# Mutating an antibody Fv against the exodeoxyribonuclease 7 small subunit

The binder covered a mostly helical surface of the exodeoxyribonuclease 7 small subunit from Thermotogaceae, where glutamates and arginines lay beside nonpolar leucine, phenylalanine and methionine side chains. All structures and binding outcomes here were predicted by a model, not measured.

Target sequence: MKIEDMMNELERIVELLNSQNLSLDESLEFYRRGIEMYKRLQEALNKAKIEVEDLYAQLHRSEVQTYADDRSTEGREG

Starting design and first baseline: VH: QITLKESGPTLVKPTQTLTLTCTFSGFSHSKKVLEASWIRQPPGKALEWLASIRLSDKKYYNPSLKSRLTVTKDTSKNQVVLTMTNMDPVDTATYYCARRGIYGLDYWGQGTLVTVSS VL: DIQMTQSPSSLSTSVGDRVTITCRASQDVIYLVAWYQQKPGKAPKLLIYDASKLLSGVASRFSGSGSGTDFTFTISSLQPEDVATYFCQQYLSTPGTFGQGTKLEIK

Predicted starting complex, target first:
Amino acid sequence: MKIEDMMNELERIVELLNSQNLSLDESLEFYRRGIEMYKRLQEALNKAKIEVEDLYAQLHRSEVQTYADDRSTEGREG
Amino acid sequence: QITLKESGPTLVKPTQTLTLTCTFSGFSHSKKVLEASWIRQPPGKALEWLASIRLSDKKYYNPSLKSRLTVTKDTSKNQVVLTMTNMDPVDTATYYCARRGIYGLDYWGQGTLVTVSS
Amino acid sequence: DIQMTQSPSSLSTSVGDRVTITCRASQDVIYLVAWYQQKPGKAPKLLIYDASKLLSGVASRFSGSGSGTDFTFTISSLQPEDVATYFCQQYLSTPGTFGQGTKLEIK
């Protein structure tokens, strides 16, 4: 939701910058806004990535635990 | 100096389709190009955003009205067109077009009152 | 939809007084908030964009502040020509929603 909105705003800014219809001052203002929006987007994506990695680790912890249990039954009794 | 003007019918019967045209004129070298929005205001009530169209022709609609709205543009004529189907008396409002430049909705048309009644 | 809750709905005060109007967004809108002035029978006029930036040609007595969800519009010294209805708008998320408006009157 918030990520999608920031993506849409960044796309709009890039579109306007590529339009070649802006003065130098206008272009600089949009560029600064684009950088700020990009930074906020990157923070949101990194937070989302961390949440996915935590979920993936939970899934892998379950798989690793099952796999490790199988190994200790077979290979570690010696 | 940039100006916007809404044109279209001022009286529409219930169930009819409203078509409004916004014509942009007076562009300067440094203040081109167009993202346009349509906004309405029922008498004495708040402003309600309806639709927007970007330079790339990407379109956005108010989700509560999306099935009834179509926005298009003709850059060769400097026009943006709003179509709203199945009009009802509750849709009576002043309809504005506005430009989104660098800074919000910085240019507005004067608006056109559209009355929906039998 | 992001709701913009504007307060107060109406305000009556004296010339020279400081006027404060607030908007609260239902979700974080960063700084993408604009403030508009609308006089009777006229289209809205943009005064402030990006929460705090004054549009060129707008009187310096108008100002805005805030980020995230809480935004404030201020008239430092009310003038007779400032009698109008004032609206906030968020433009981060579609639809770009408006506050209900604040009708400002002079006693």
């Amino acid at each position: 939701m918030k990520i999608e909105d920031m993506m849409n705003e960044l796309e709009r800014i890039v579109e306007l910058l590529n339009s070649q219809n802006l003065s130098l001052d206008e272009s600089l203002e949009f560029y600064r806004r684009g950088i700020e929006m990009y930074k906020r987007l990157q923070e949101a994506l990194n937070k989302a990535k961390i949440e996915v990695e935590d979920l993936y680790a939970q899934l892998h912890r379950s798989e690793v635990q099952t796999y490790a249990d199988d190994r200790s039954t077979e290979g570690r009794e010696g | 100096q940039i100006t916007l003007k809404e044109s279209g019918p001022t009286l529409v019967k219930p169930t009819q389709t409203l078509t409004l045209t916004c014509t942009f004129s007076g562009f300067s070298h440094s203040k081109k190009v167009l993202e346009a929005s349509w906004i309405r205001q029922p008498p004495g009530k708040a402003l309600e955003w309806l639709a927007s169209i970007r330079l790339s022709d990407k379109k956005y609609y108010n989700p509560s009205l999306k099935s009834r709205l179509t926005v298009t543009k003709d850059t060769s004529k400097n026009q943006v067109v709003l179509t709203m189907t199945n009009m009802d008396p509750v849709d009576t409002a002043t309809y504005y077009c506005a430009r989104r430049g660098i800074y919000g909705l910085d240019y507005w048309g004067q608006g056109t009152l559209v009355t929906v009644s039998s | 939809d992001i709701q913009m809750t504007q307060s107060p709905s109406s305000l009556s005060t004296s010339v020279g007084d400081r006027v404060t109007i607030t908007c609260r967004a239902s979700q974080d809108v960063i700084y993408l908030v604009a403030w508009y002035q609308q006089k009777p029978g006229k289209a809205p006029k943009l005064l402030i964009y990006d929460a705090s930036k004054l549009l060129s040609g707008v009187a310096s007595r108008f100002s805005g502040s805030g980020s995230g969800t809480d935004f404030t519009f201020t008239i430092s010294s009310l003038q007779p020509e400032d009698v109008a209805t004032y609206f906030c708008q968020q433009y981060l998320s579609t639809p770009g929603t408006f506050g209900q408006g604040t009708k400002l009157e002079i006693k």

Numbering is sequential along each chain. Binder residues are labelled heavy-chain or light-chain; all others belong to the target.

## Trial 1: Heavy-chain Leu55 to Trp and Ile102 to Val; light-chain Val33 to Leu

Heavy-chain Leu55 had touched Glu15, heavy-chain Ile102 had met Glu26, Phe30 and Arg33, and light-chain Val33 had no lasting contact. The variant ranked about level and was dropped. The smaller valine kept only Phe30, tryptophan grazed Glu15, and the new leucine found no partner.

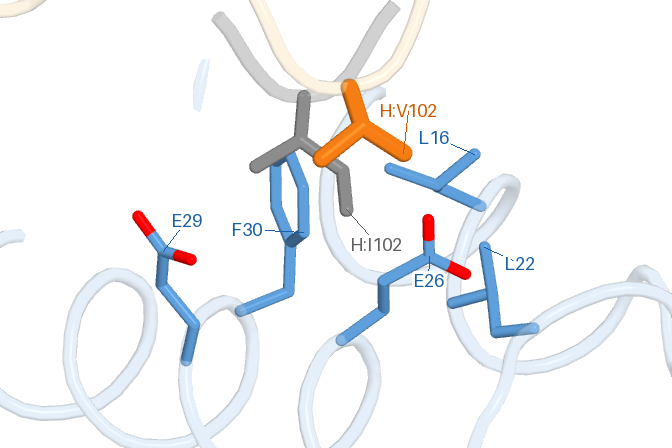
Heavy-chain Ile102 (gray) to Val (orange), with target Leu16, Leu22, Glu26, Glu29 and Phe30 (blue). In every panel, a dashed line is a polar contact in that particular model; only those that persist from model to model count as bonds in the text.

## Trial 2: Heavy-chain Arg100 to Ala and Gly101 to Val; light-chain Asp50 to Ser

The arginine and aspartate had formed salt bridges with Glu9 and Arg33, respectively; the glycine had grazed Arg12 and Phe30. The variant ranked worse. It could not be placed reliably, perhaps because neutral side chains could not replace those bridges.

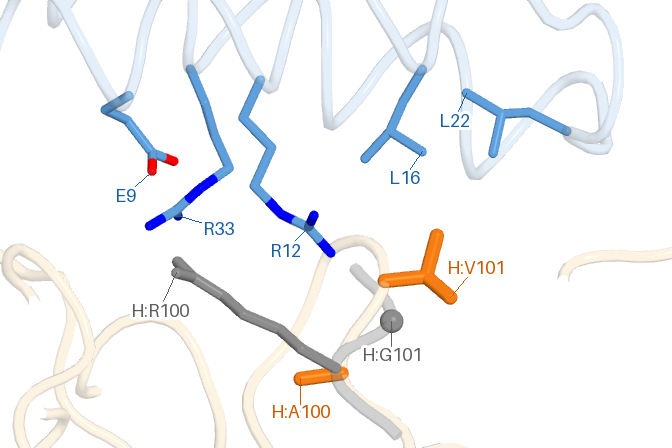
Heavy-chain Arg100 to Ala and Gly101 to Val, with target Glu9, Arg12 and Arg33.

## Trial 3: Heavy-chain Ile102 to Leu; light-chain Tyr31 to Glu and Lys53 to Asn

The isoleucine had rested against Glu26 and Phe30, the tyrosine had hydrogen-bonded to Glu36, and the lysine had paired with Glu29. These mutations were predicted to be harmless but were not kept. Leucine met Glu29, Phe30 and Arg33, while glutamate bridged to Arg40, possibly offsetting the lost lysine pairing.

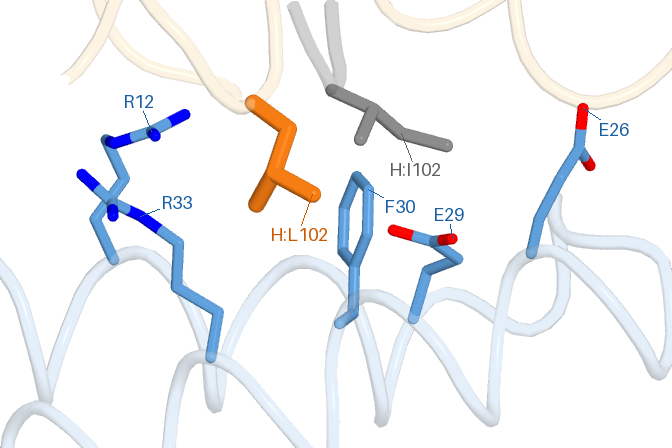
Heavy-chain Ile102 to Leu, with target Glu29, Phe30 and Arg33.

## Trial 4: Heavy-chain Arg54 to Tyr; light-chain Asp50 to Glu and Ser93 to Arg

The old residues had bonded to Glu15, Arg33 and Asp5, respectively. The variant came out far behind in the prediction. Without a dependable pose, the cause stayed unclear.

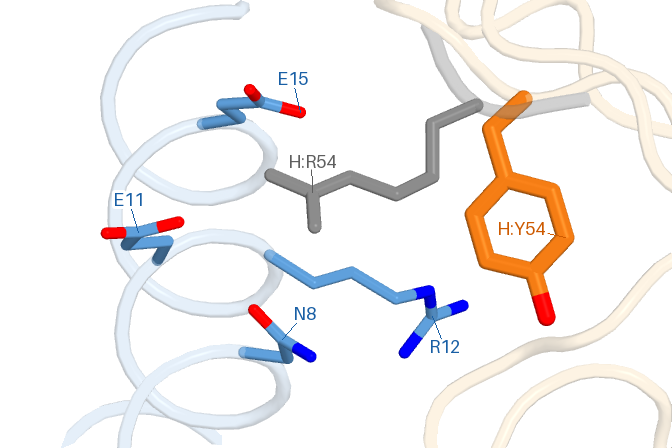
Heavy-chain Arg54 to Tyr, with target Asn8, Glu11, Arg12 and Glu15.

## Trial 5: Light-chain Asp28 to Ser, Tyr31 to Phe and Leu92 to Lys

The aspartate had brushed Lys2, the tyrosine had bonded to Glu36, and the leucine had touched Asp5. Binding was predicted to weaken greatly. No reliable pose emerged; lysine's charge may have suited the nearby target methionines poorly.

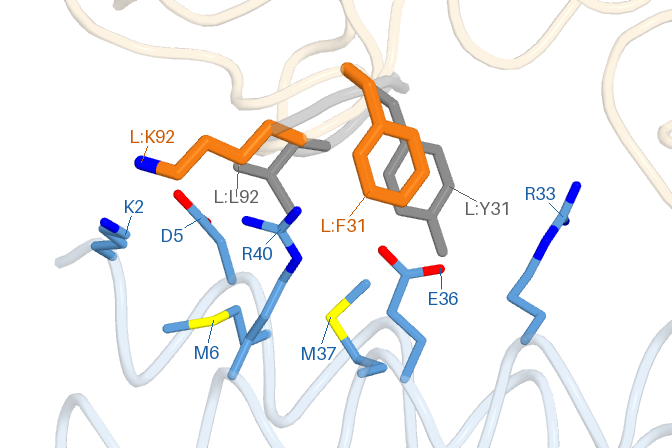
Light-chain Tyr31 to Phe and Leu92 to Lys, overlaid on the baseline pose, with target Asp5, Glu36 and Met37.

## Trial 6: Heavy-chain Leu55 to Ile and Ile102 to Leu; light-chain Leu32 to Tyr

Heavy-chain Leu55 had touched Glu15, heavy-chain Ile102 had lain against Glu26 and Phe30, and light-chain Leu32 had scarcely reached Met37. The variant ranked better and became the baseline.

Tyrosine hydrogen-bonded to Glu9 and leaned on Met37, a mixed site suited to a hydroxyl-bearing ring. Heavy-chain Leu102 added the nonpolar Leu16 and Leu22, while heavy-chain Ile55 only grazed Glu15. The same leucine mutation had brought no net gain in trial 3, hinting that tyrosine contributed without proving it.

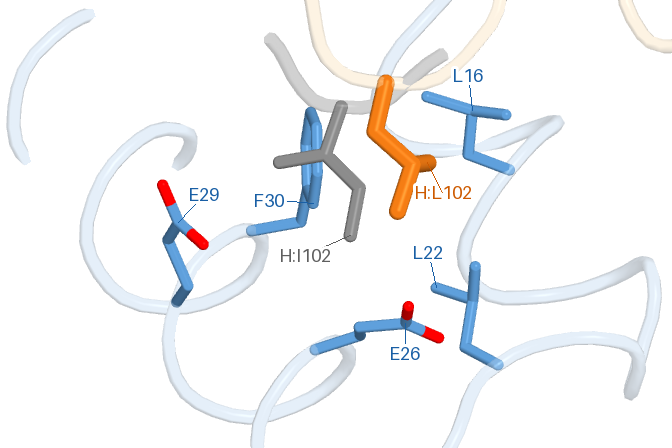
Heavy-chain Ile102 to Leu, with target Leu16, Leu22, Glu26 and Phe30.

## Trial 7: Heavy-chain Glu35 to Gln and Arg54 to Gln; light-chain Tyr32 to Met

The glutamate had brushed Arg12, the arginine had bridged Glu11 and Glu15, and the tyrosine had bonded to Glu9. This variant underperformed badly in silico. Both glutamines made only glancing contacts, and methionine touched Glu9 without bonding, so lost polar interactions were a plausible cause.

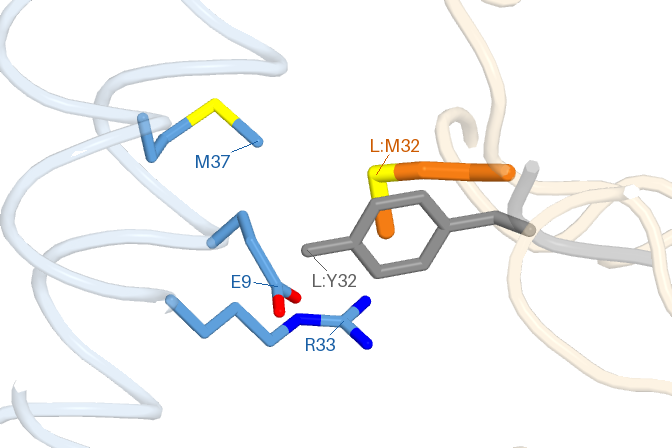
Light-chain Tyr32 to Met, with target Glu9, Arg33 and Met37.

## Trial 8: Heavy-chain Lys58 to Asn; light-chain Ile30 to Tyr and Leu92 to Met

The lysine had paired with Glu11, while the isoleucine and leucine had both touched Met1. The ranking hardly moved, and the baseline stayed. Tyrosine and methionine preserved the Met1 contacts, and methionine also reached Asp5 and Met37. The lost Glu11 pairing seemed dispensable or compensated.

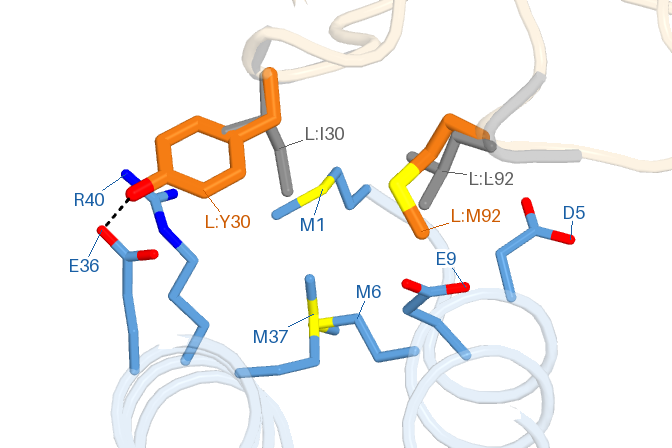
Light-chain Leu92 to Met and Ile30 to Tyr, with target Met1, Met37 and Arg40.

## Trial 9: Heavy-chain Arg100 to Ile; light-chain Gln27 to Asp and Leu92 to His

The arginine had bridged to Glu9, the glutamine had brushed Lys2, and the leucine had touched Met1 and Glu9. The mutations were predicted to be very harmful. Aspartate and histidine both met Met1, but Glu9 lost its salt bridge and its bond to light-chain Tyr32, probably the costlier changes.

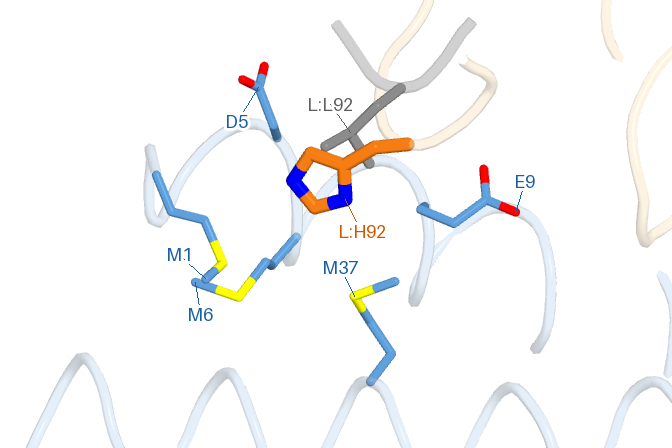
Light-chain Leu92 to His, with target Met1, Glu9 and Met37.

## Trial 10: Heavy-chain Arg54 to Tyr; light-chain Tyr32 to Phe and Ser93 to Arg

Between them, the old residues had bonded to the acidic Asp5, Glu9, Glu11 and Glu15. The variant ranked far worse. Its placement was uncertain, though phenylalanine's lack of a hydroxyl for Glu9 may have contributed.

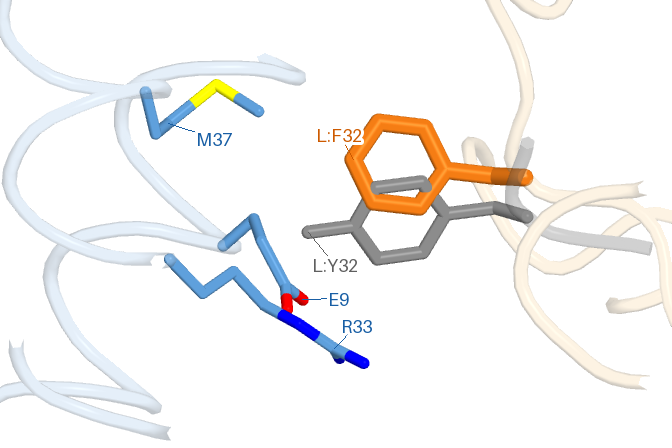
Light-chain Tyr32 to Phe, with target Glu9, Arg33 and Met37.

## Trial 11: Heavy-chain Lys31 to Thr and Tyr60 to Phe; light-chain Tyr32 to Leu

The heavy-chain residues had brushed Asn21 and Asn8, respectively, while light-chain Tyr32 had engaged Glu9 and Met37. The variant came out behind in the prediction. Leucine touched Glu9 but lost the hydrogen bond and Met37, likely mattering more than the peripheral heavy-chain mutations.

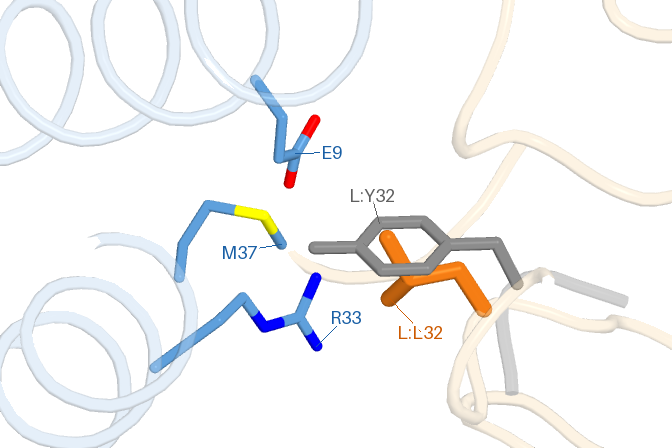
Light-chain Tyr32 to Leu, with target Glu9, Arg33 and Met37.

## Trial 12: Heavy-chain Arg54 to Met and Arg100 to His; light-chain Asp50 to Gly

The arginines had paired with Glu9, Glu11 and Glu15, and the aspartate with Arg33. The mutations were predicted to weaken binding sharply. Methionine and histidine merely grazed Arg12 and glycine had no partner, suggesting that matching charges mattered.

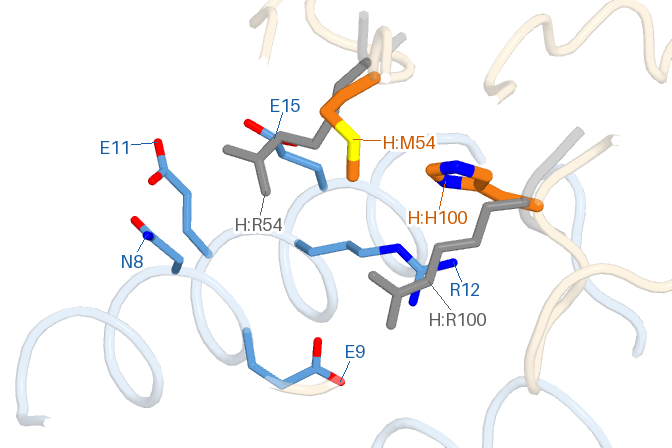
Heavy-chain Arg54 to Met and Arg100 to His, with target Glu9, Glu11, Arg12 and Glu15.

## Trial 13: Heavy-chain Lys32 to Asn; light-chain Tyr31 to Lys and Tyr32 to Leu

The lysine had touched Asn21, and the tyrosines had hydrogen-bonded to Glu36 and Glu9, respectively. The variant underperformed in silico. Both bonds vanished, and leucine only skimmed Arg33 and Met37, again suggesting a poor substitute for tyrosine.

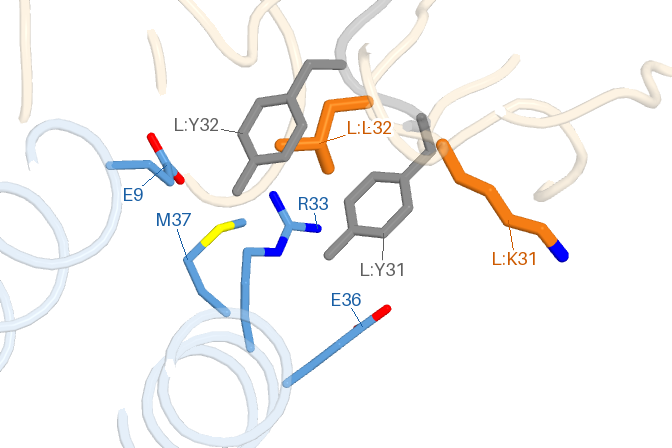
Light-chain Tyr32 to Leu and Tyr31 to Lys, with target Glu9, Glu36 and Met37.

## Trial 14: Heavy-chain Arg54 to Glu; light-chain Asp50 to Tyr and Ser93 to Tyr

The arginine had engaged Glu11 and Glu15, the aspartate Arg33, and the serine Asp5. This combination ranked far worse. No trustworthy pose resulted, but placing glutamate beside target glutamates could have caused repulsion.

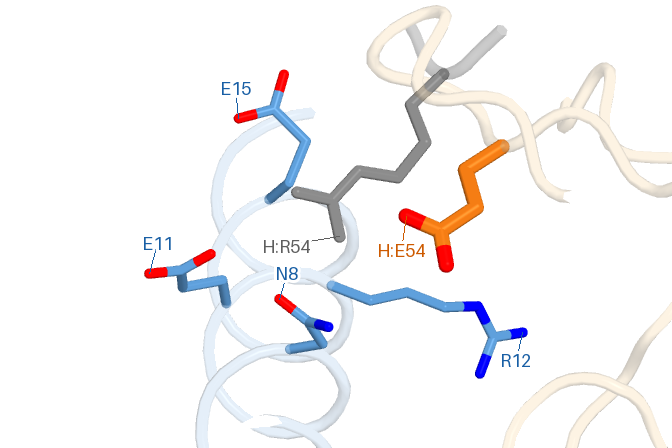
Heavy-chain Arg54 to Glu, with target Glu11, Arg12 and Glu15.

## Trial 15: Heavy-chain Arg54 to Glu and Tyr103 to Lys; light-chain Ser93 to Asn

The arginine had bridged Glu11 and Glu15, the tyrosine had skimmed Glu26 and Glu29, and the serine had bonded to Asp5. Predicted binding weakened greatly. Glutamate only grazed Arg12, lysine found no partner, and asparagine touched Asp5 without bonding. Charge reversal was again a likely contributor.

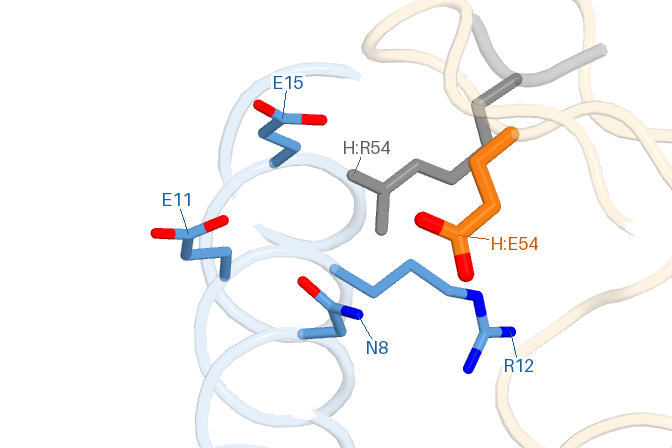
Heavy-chain Arg54 to Glu, with target Asn8, Glu11, Arg12 and Glu15.

## Trial 16: Light-chain Tyr31 to Glu, Tyr32 to Leu and Gly96 to Leu

The tyrosines had bonded to Glu36 and Glu9; the glycine had no lasting contact. The mutations were predicted to be harmful. No replacement made firm contact. Since trial 3 had tolerated the same glutamate, losing light-chain Tyr32 was a likelier cause.

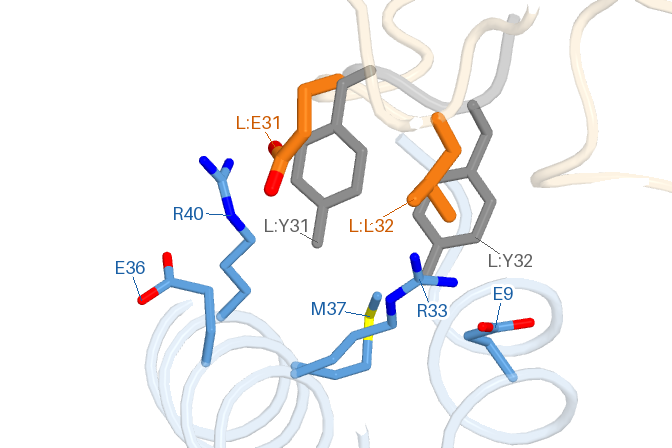
Light-chain Tyr32 to Leu and Tyr31 to Glu, with target Glu9, Glu36 and Arg40.

## Trial 17: Heavy-chain His29 to Pro and Arg54 to Trp; light-chain Tyr31 to Asp

The histidine had lacked a partner, the arginine had bridged Glu11 and Glu15, and the tyrosine had bonded to Glu36. The variant ranked about level and was not kept. Tryptophan lay across Glu11, Arg12 and Glu15, and aspartate paired with Arg33, perhaps together replacing the lost bridges.

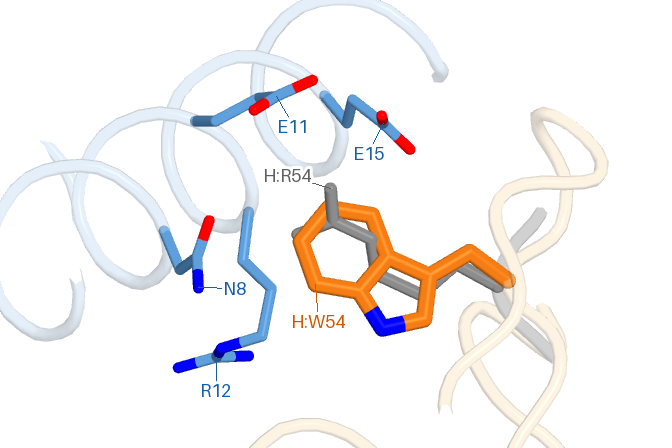
Heavy-chain Arg54 to Trp, with target Glu11, Arg12 and Glu15.

## Trial 18: Heavy-chain Leu34 to Pro and Tyr60 to Phe; light-chain Thr94 to Pro

The leucine had touched Leu16, while the tyrosine had brushed Asn8 and the threonine Asp5. The variant outperformed the baseline in silico and replaced it. Heavy-chain Pro34 met Leu16 and Gln20, phenylalanine settled against Asn8, and light-chain Pro94 grazed Asn8. The prolines may also have stiffened their loops, though no mutation was tested alone.

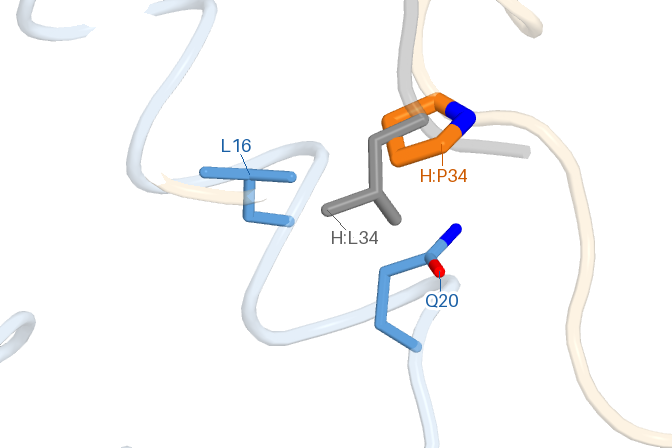
Heavy-chain Leu34 to Pro, with target Leu16 and Gln20.

## The resulting design

The best design combined the mutations of trials 6 and 18. It ranked far better than the start, with moderate confidence in its predicted interface.

Final design: VH: QITLKESGPTLVKPTQTLTLTCTFSGFSHSKKVPEASWIRQPPGKALEWLASIRISDKKFYNPSLKSRLTVTKDTSKNQVVLTMTNMDPVDTATYYCARRGLYGLDYWGQGTLVTVSS VL: DIQMTQSPSSLSTSVGDRVTITCRASQDVIYYVAWYQQKPGKAPKLLIYDASKLLSGVASRFSGSGSGTDFTFTISSLQPEDVATYFCQQYLSPPGTFGQGTKLEIK

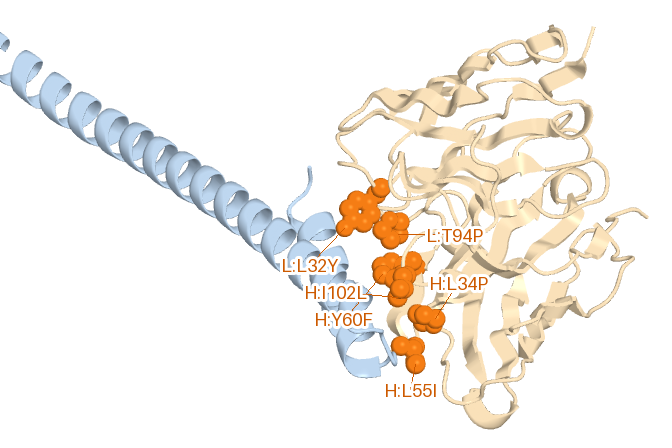
The final complex, with the target pale blue, the binder pale orange and mutated side chains as orange spheres.

## What the predictions favor

On the acidic helix, the predictions favored light-chain Tyr32, bonding to Glu9 while covering Met37, and heavy-chain Arg54, pairing with Glu15. Only tryptophan replaced that arginine without a net loss. Heavy-chain Arg100 also seemed preferred, although its Glu9 bridge was absent from the final model.

Nonpolar side chains suited heavy-chain position 102, among Leu16, Leu22 and Phe30, and light-chain position 92, beside Met1. Heavy-chain Pro34 and Phe60 and light-chain Pro94 were favored as a group. Light-chain Asp50 and Ser93 supplied polar partners for target Arg33 and Asp5, but were only ever mutated alongside a heavy-chain arginine, leaving their importance uncertain.

Although grouped mutations limited attribution, the predictions disfavored acid at heavy-chain position 54, lysine or histidine at light-chain position 92, losing light-chain Tyr32, and stripping away both heavy-chain arginines that faced the acidic helix.